The target is a helix-turn-helix protein from Eubacteriales, possibly a single domain of it.

Target sequence: MDLDYKKIGVRVRTERKALNLSREKFAEIIDLSVNYVGQIERGEKRFSVDTICRISECLHSSLDYLIKGVDLPNTDKPASELSYLLDKCSKYETSLITDVVKVLIPRIKE

Starting antibody Fv, with heavy (HC) and light (LC) chains each numbered sequentially: VH: QVQLVQSGAEVRKPGASVKVSCKASGDSFSSYAYSWVRQAPGQGLEWMGSIRPSDGYTAYAQKFQGRVTITADESTSTAYMELSSLRSEDTAIYYCARNSGHLHFFGSWGKGTLVTVSS VL: DIQMTQSPSTLSASIGDRVTITCRASEGILDFLAWYQQKPGKAPKLLIYKASILHSGAPSRFSGSGSGTDFTLTISSLQPDDFATYYCQQAFSKPFTFGGGTKLEIK

Folding the sequences together gives this model.
């Protein structure tokens, strides 16, 4: 998979600025150096999955948005459509939907 | 899901050191960050520091900088906190906690280790 | 350090009451706030994180709100199991500080 680290970095910077977070404060929240944050935002760093997950949690931005730039359903794959719909949900709403699915699955498989 | 099993109570004299262990079970140890929070008798909670075992990153509260060392042993799934130059005001229950998600919210807690510092 | 001020320090309430506990940060922390419940002789339990997200396993009668400096924890209908001390904690700036606690007692 070929990632566009420059576009990822631009989206990270855009979302950070939207929260009015300095690079210094952002780095502190996610336990990274300011220099490393700068490198990520300029597309100069091949960050780990752990790193991008911390960024996603801090910025309230989905991984699909940060990595791919869009939160669009894949109409050829029902699991992708479900994921797209859940991305519009809060964590509470997602937890509720998950609880309902846990009740339904045993009944569907009868 | 995770159980955090802490070492037993300790009694120390002022000036000594203590090392408390926290063994994680039930989940992948290196996938999470671990924190140490203490509570003096009848008092509130005080964050001391954290470790991310996957890359060894540590952070310490300035108050404890130079006296606290937090380490992790991936082979035993165990985090450690060592506090040196003990004083009577260090008498407290020392909790380990696993961070919930990737930020500093403490989702799972050990039962605590009482450390008593008395002359 | 960011100081976290909880009020009230002690609260008396009856089973079935709606209870509100407040937490104020000395500076803006966005929504980087958690609420914990602690019973005597036990470790704290995470109830709410990121100001408003219910932690897995916490009862749905607990809810959190607020952002910036002012935050509230609400228990919609108080149950016997809810008599405990509650702490807020900010995760915005190191050191990660806790409030002084609110002891919730049976009336």
């Amino acid at each position: 998979m070929d990632l566009d680290y420059k576009k990822i970095g631009v989206r990270v910077r855009t979302e950070r600025k939207a929260l009015n977070l300095s690079r210094e404060k952002f780095a502190e929240i996610i336990d990274l150096s300011v220099n490393y944050v700068g490198q990520i935002e300029r597309g100069e760093k091949r960050f780990s999955v752990d790193t991008i997950c911390r960024i996603s949690e801090c910025l309230h931005s989905s991984l699909d948005y940060l990595i791919k730039g869009v939160d669009l359903p894949n109409t050829d794959k029902p699991a992708s459509e479900l994921s797209y719909l859940l991305d519009k949900c809060s964590k509470y709403e997602t937890s509720l939907i998950t609880d309902v699915v846990k009740v339904l699955i045993p009944r569907i498989k009868e | 899901q995770v159980q955090l099993v802490q070492s037993g109570a300790e009694v120390r004299k002022p000036g000594a050191s203590v090392k408390v262990s926290c063994k994680a079970s039930g989940d992948s140890f290196s996938s999470y960050a671990y924190s140490w929070v203490r509570q003096a008798p009848g008092q509130g909670l005080e964050w001391m520091g954290s470790i991310r075992p996957s890359d060894g990153y540590t952070a310490y509260a300035q108050k404890f900088q130079g006296r606290v060392t937090i380490t992790a042993d991936e082979s035993t799934s165990t985090a450690y906190m060592e506090l040196s130059s003990l004083r009577s005001e260090d008498t407290a229950i020392y909790y380990c906690a696993r961070n919930s998600g990737h930020l500093h919210f403490f989702g799972s807690w050990g039962k605590g280790t009482l450390v008593t510092v008395s002359s | 350090d960011i100081q976290m001020t909880q009020s009230p320090s002690t609260l008396s309430a009856s089973i079935g009451d709606r209870v509100t506990i407040t937490c104020r940060a000395s500076e803006g922390i966005l929504d980087f706030l958690a609420w914990y419940q602690q019973k005597p002789g036990k470790a704290p339990k995470l109830l709410i994180y990121k100001a408003s997200i219910l932690h897995s396993g916490a009862p749905s009668r607990f809810s959190g709100s607020g952002s910036g400096t002012d935050f509230t924890l609400t228990i919609s209908s108080l149950q016997p199991d809810d008599f405990a001390t509650y702490y807020c904690q900010q995760a915005f700036s190191k050191p990660f500080t806790f409030g002084g606690g609110t002891k919730l007692e049976i009336k």

All structures and outcomes here come from a structural model and are plausible predictions, untested by experiment.

The first design is HC N99->Q/S100->V/H102->K. HC N99 and S100 have no steady hold on the target, while HC H102 hydrogen-bonds to target D50 and the E57 backbone and lies against C53, R54 and E57. Predicted affinity rises, and this becomes the baseline. The lysine keeps that packing, forms a salt bridge with target D50 and adds a backbone hydrogen bond to R54. A full positive charge probably suits this acidic spot, though the other two changes could help indirectly by shaping the loop.

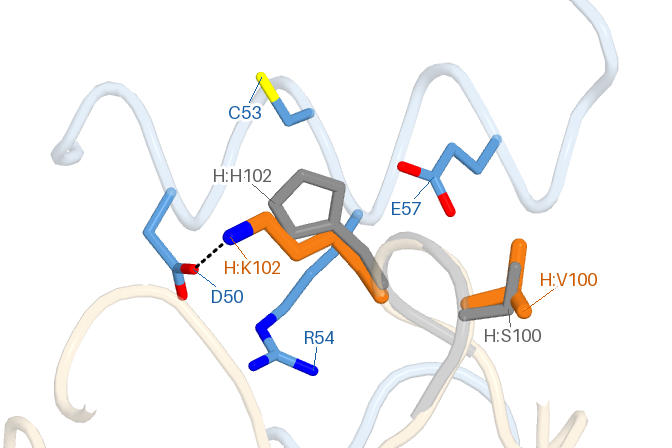
HC H102->K/S100->V near target D50, C53, R54 and E57, with old side chains gray, new ones orange and target residues blue. In every panel, a dashed line is a polar contact in that particular model; only those that persist from model to model count as bonds in the text.

Next comes HC V100->K with LC K50->V/F92->I. HC V100 makes no lasting contact, LC K50 grazes target E57, C58 and H60, and LC F92 rests on target L21, K25 and I29. The calculation strongly disfavors this design. HC K100 finds no partner, LC V50 only brushes target H60, and LC I92 loses target L21. The shorter LC side chains may cover too little surface.

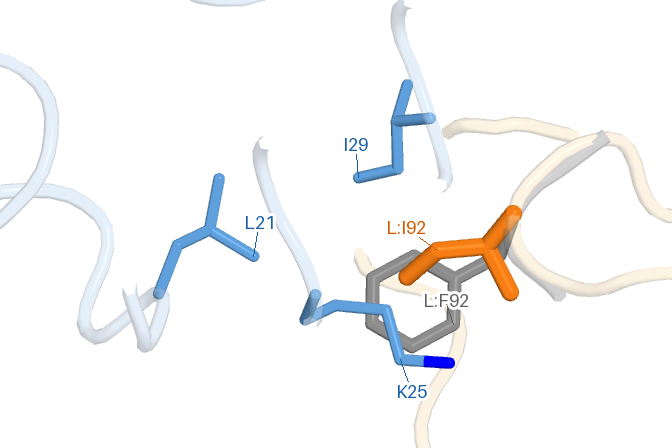
LC F92->I with target L21, K25 and I29.

LC F32->I/K50->L/F92->V changes two of the same positions along with LC F32, which sits against target I29 and C58. It comes out far behind in the prediction. The model cannot place the antibody reliably, so the new contacts are unknown. Losing both rings around target I29 plausibly weakens a hydrophobic anchor.

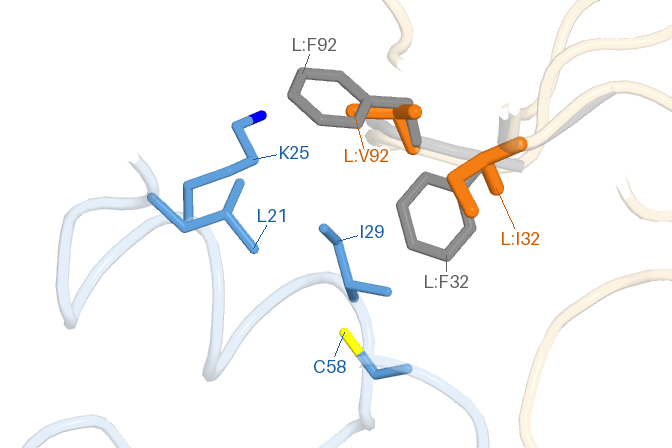
LC F92->V/F32->I superposed on the baseline pose, with target L21, K25, I29 and C58.

LC K50->R alone replaces the lysine that skims target E57, C58 and H60. The calculation favors it, and it joins the baseline. Arginine hydrogen-bonds to the backbone of target E57 and C58, and both bonds to and leans on H60. The charge is unchanged, so the gain likely comes from the broad guanidinium group, which can serve several acceptors at once at the end of this helix.

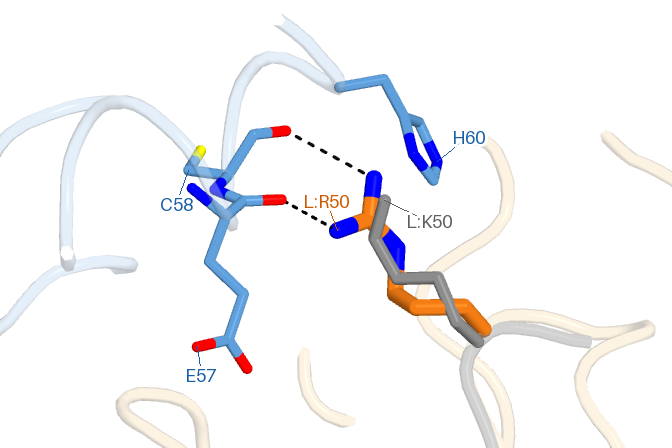
LC K50->R with target E57, C58 and H60.

HC R52->Y alters an arginine that hydrogen-bonds to the target D31 backbone and lies against target R54 despite their like charges. Predicted affinity falls sharply. Tyrosine touches both residues and hydrogen-bonds to target D31. HC D55 gains a salt bridge to target R54, while HC K102 loses its backbone bond there. These contacts do not readily explain so large a drop, though positive charge near target D31 may matter.

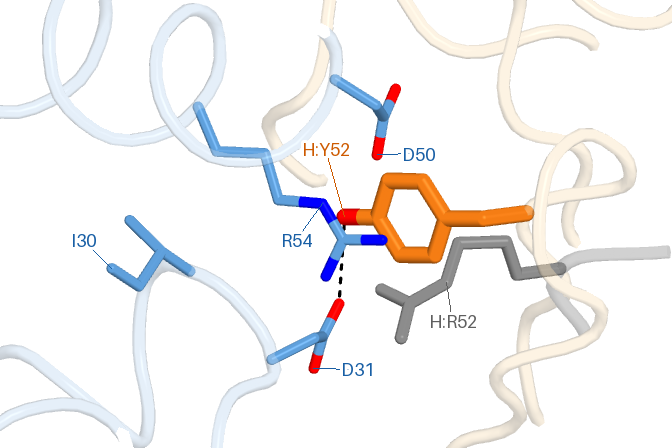
HC R52->Y with target I30, D31, D50 and R54.

In LC D31->E/R50->Y/S93->T, the old residues hydrogen-bond to target H60 (LC D31), to H60 and the E57 and C58 backbone (LC R50), and to K25 (LC S93). The prediction puts this design far behind. LC T93 keeps its bond and LC Y50 keeps the backbone bonds, but neither LC E31 nor Y50 hydrogen-bonds to target H60. Leaving that histidine without polar partners is a likely cost.

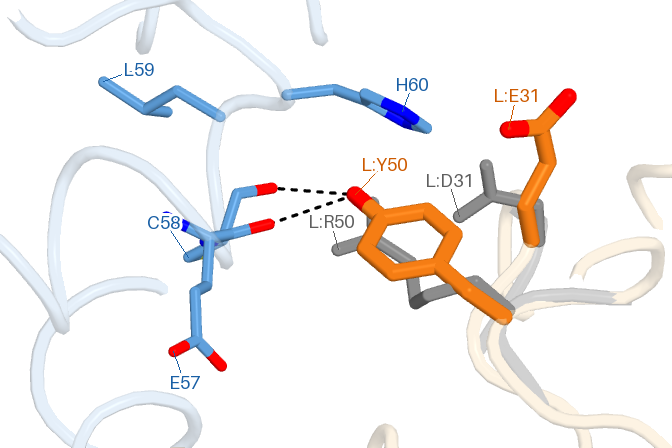
LC R50->Y/D31->E with target E57, C58, L59 and H60, the old binder superposed on the new pose.

HC Y57->K is paired with LC L30->V/S93->D. HC Y57 lies on target D31, LC L30 touches target L21, and LC S93 bonds to target K25. The design is heavily disfavored by the calculation. HC K57 and R52 both form salt bridges with target D31, as LC D93 does with target K25. However, LC D93 also sits near the like charge of target E28, LC V30 shifts to target L19, and HC K102 slips off target C53. Repulsion and lost packing may outweigh the new ion pairs.

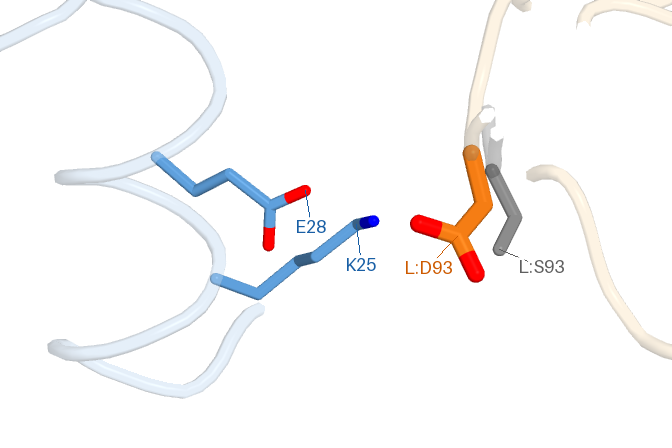
LC S93->D with target K25 and E28, the old binder superposed on the new pose.

HC K102->Y/L103->Y with LC K94->Y puts tyrosine at three sites. HC K102 pairs with target D50, HC L103 nestles against target I29, E57 and C58, and LC K94 pairs with target D31 and bonds to the E28 backbone. Predicted affinity drops steeply. No dependable pose emerges, perhaps because the salt bridges are gone and the rings crowd the interface.

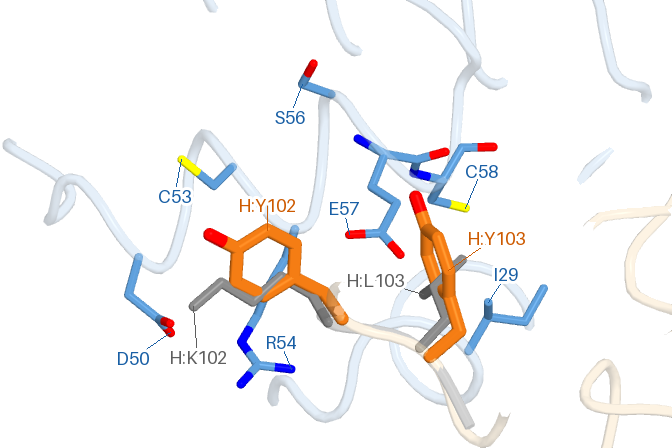
HC K102->Y/L103->Y superposed on the baseline pose, with target I29, D50, C53, R54, S56, E57 and C58.

The next design combines HC Y57->N, at the tyrosine covering target D31, with LC D31->K/R50->Y, at the residues bonded to target H60. It trails the baseline by a wide margin in the prediction. HC N57 hardly reaches target D31, LC K31 loses contact, and LC Y50 lies on target H60 without hydrogen bonds. Dismantling the polar network around that histidine again looks costly.

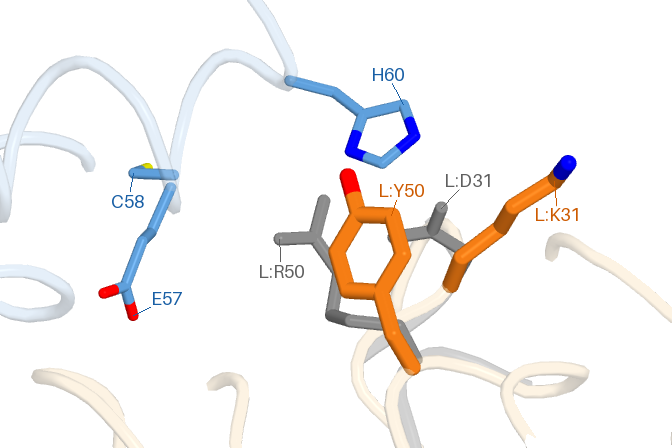
LC R50->Y/D31->K with target E57, C58 and H60.

HC R52->I/Y57->A/L103->Y replaces two residues next to target D31 and the leucine against target I29, E57 and C58. The calculation disfavors it by a large margin. The binding geometry becomes uncertain. Isoleucine and alanine offer an aspartate no polar side chain, and tyrosine may be too bulky for the leucine's site.

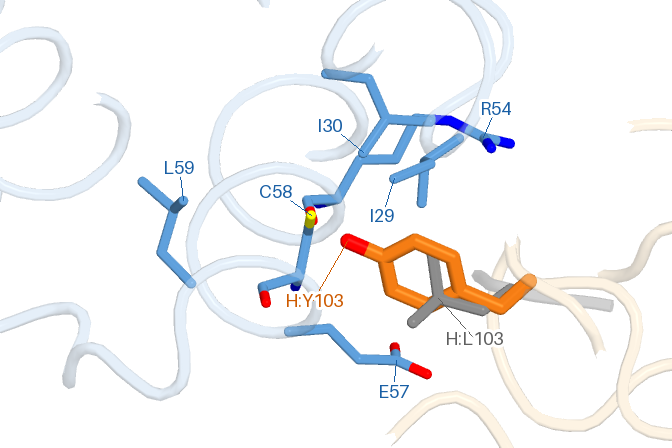
HC L103->Y superposed on the baseline pose, with target I29, I30, R54, E57, C58 and L59.

LC L30->F/A91->I/F92->Y enlarges three side chains. LC L30 touches target L21, LC A91 brushes target I29, and LC F92 spans target L21, K25 and I29. Predicted affinity falls. LC F30 spreads over target L19, N20 and L21, but LC I91 gains nothing and LC Y92 loses target L21. The extra bulk may disturb the fit on this patch.

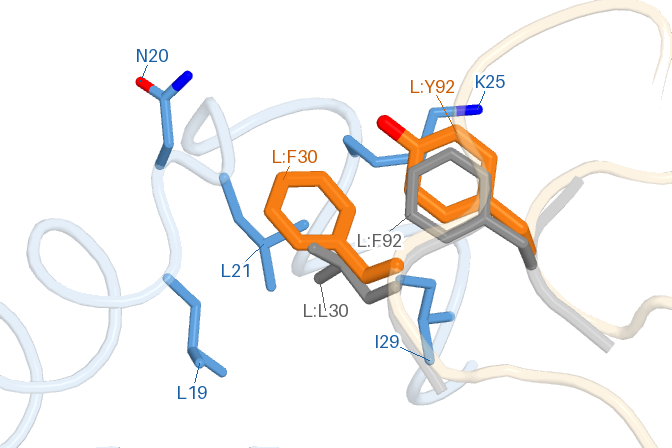
LC F92->Y/L30->F with target L19, N20, L21, K25 and I29.

HC Y57->N/K102->H with LC S93->R changes the contacts to target D31, D50 and K25, respectively. This design lands far behind in the prediction. The model settles on no clear pose. Histidine at HC 102 supported one in the starting design, so it is unlikely to be the whole cause. LC R93 may be repelled by target K25.

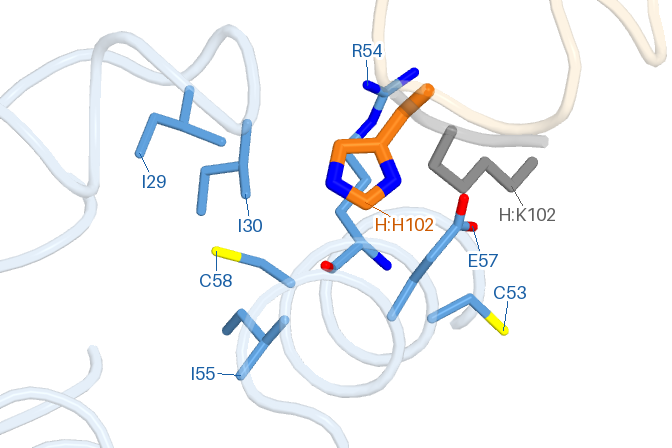
HC K102->H superposed on the baseline pose, with target I29, I30, C53, R54, I55, E57 and C58.

HC Y57->P alone removes the aromatic ring lying on target D31. Predicted affinity is essentially unchanged, and the baseline stays. Proline only grazes that aspartate, but HC R52 now forms a salt bridge with it, HC H104 rests against it, and HC D55 pairs with target R54. These gains seem to offset the lost ring and several lost backbone hydrogen bonds.

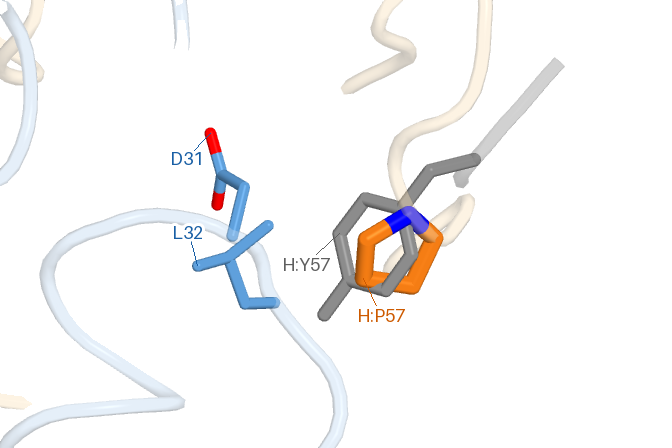
HC Y57->P with target D31 and L32, the old binder superposed on the new pose.

HC G101->A accompanies LC D31->L/F32->P. The glycine brushes target E57, the aspartate bonds to target H60, and the phenylalanine covers target I29 and C58. Predicted affinity plunges. No trustworthy pose remains. The LC changes remove both a polar partner and an aromatic contact, and proline may also distort the loop.

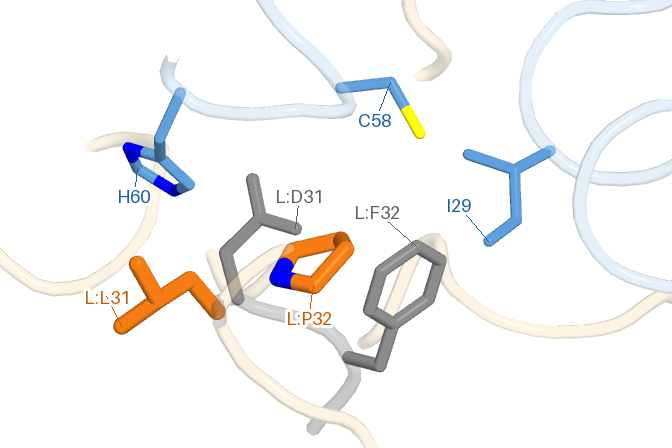
LC D31->L/F32->P with target I29, C58 and H60.

In HC D55->E/Y57->P with LC F96->L, only HC Y57 starts with a steady contact, on target D31. The design comes out ahead in the prediction and becomes the baseline. HC E55 forms a salt bridge with target R54, despite the nearby negative charge of target D50. HC P57 and LC L96 make no steady contact, but HC R52 now pairs with target D31 and HC T58 rests on it. Since proline alone was neutral, the longer glutamate is a plausible contributor, although an indirect effect of LC L96 or of the combination is possible.

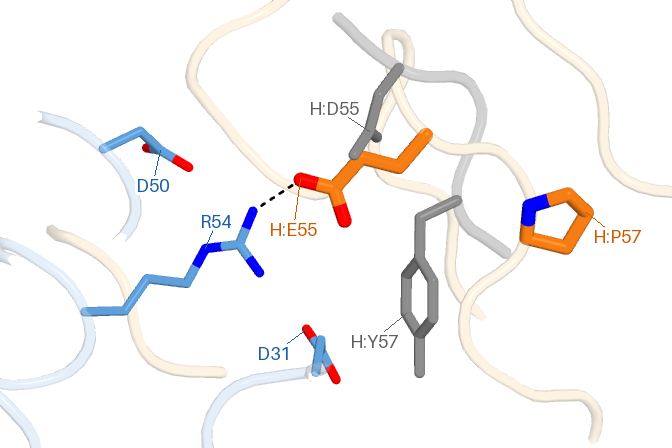
HC D55->E/Y57->P with target D31, D50 and R54.

HC R52->Y/G101->K/H104->G alters the arginine paired with target D31, the glycine near target E57, and the histidine that hydrogen-bonds to and lies on target D31. The calculation strongly disfavors it. HC Y52 keeps the packing but has no salt bridge, and HC G104 touches nothing. HC K101 leans on target E57, while HC K102 loses its hold there. Stripping polar partners from target D31 probably contributes.

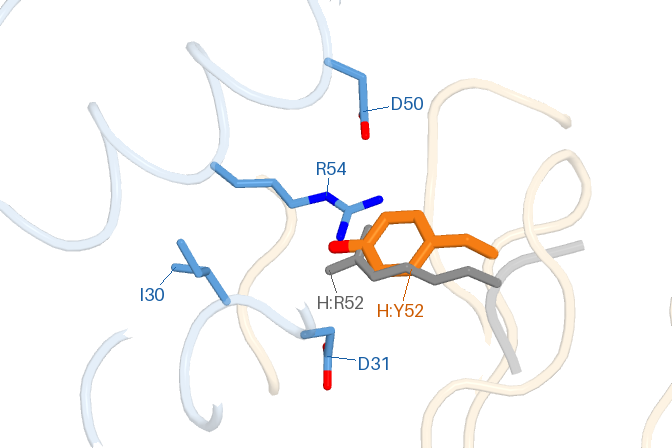
HC R52->Y with target I30, D31, D50 and R54.

LC F32->M/R50->N/S93->A replaces the ring on target I29 and C58, the arginine bonded to target E57, C58 and H60, and the serine bonded to target K25. It comes out behind in the prediction. LC M32 keeps only target I29, LC N50 just skims target H60, and LC A93 has no hydroxyl to offer target K25. Lost hydrogen bonds and thinner packing are the likely reasons.

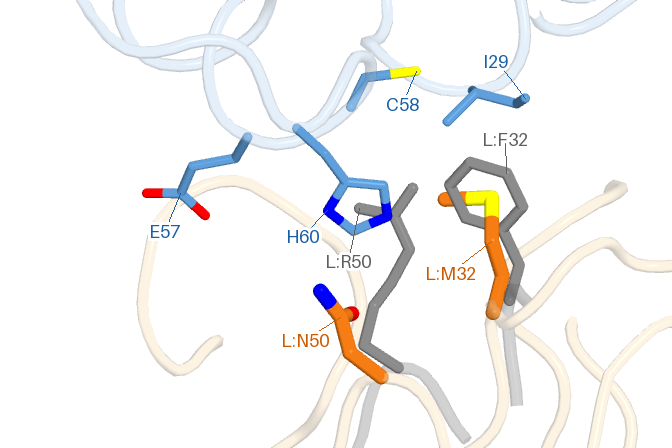
LC R50->N/F32->M with target I29, E57, C58 and H60.

The best design carries HC D55->E/Y57->P/N99->Q/S100->V/H102->K and LC K50->R/F96->L. It has a confidently modelled interface and is far ahead of the start in predicted affinity.

Final sequence: VH: QVQLVQSGAEVRKPGASVKVSCKASGDSFSSYAYSWVRQAPGQGLEWMGSIRPSEGPTAYAQKFQGRVTITADESTSTAYMELSSLRSEDTAIYYCARQVGKLHFFGSWGKGTLVTVSS VL: DIQMTQSPSTLSASIGDRVTITCRASEGILDFLAWYQQKPGKAPKLLIYRASILHSGAPSRFSGSGSGTDFTLTISSLQPDDFATYYCQQAFSKPLTFGGGTKLEIK

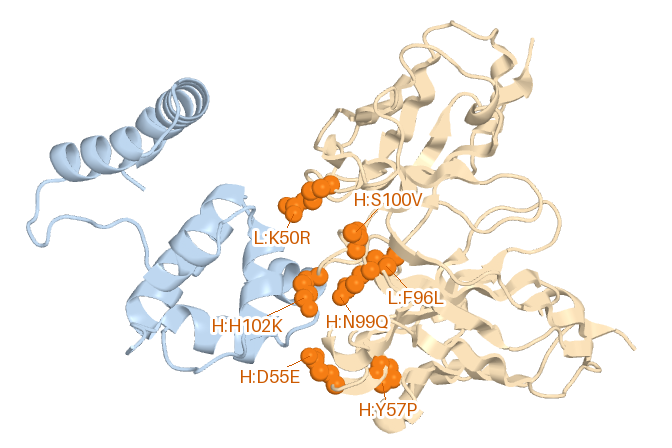
The whole final complex, with the target pale blue, the binder pale orange and side chains that differ from the start as orange spheres.

Against this target, the predictions favor a hydrophobic center bordered by well-matched polar groups. LC L30, F32 and F92, with HC L103, cover target L21, I29 and C58. Around them, the favored arrangement has lysine at HC 102 for target D50, glutamate at HC 55 for target R54, and HC R52, HC H104 and LC K94 around target D31. Arginine at LC 50 engages the helix end at target E57 and C58 and shares H60 with LC D31, while a small hydroxyl side chain at LC 93 meets target K25. The ring at HC 57 appears dispensable.

The predictions argue against tyrosine at HC 52. With less certainty, because these changes came in groups, they also discourage shrinking the LC phenylalanines at 32 and 92, adding bulk at HC 103, putting a charge at LC 93, and removing hydrogen-bond partners from target D31 or H60. An added salt bridge does not by itself ensure a higher predicted affinity.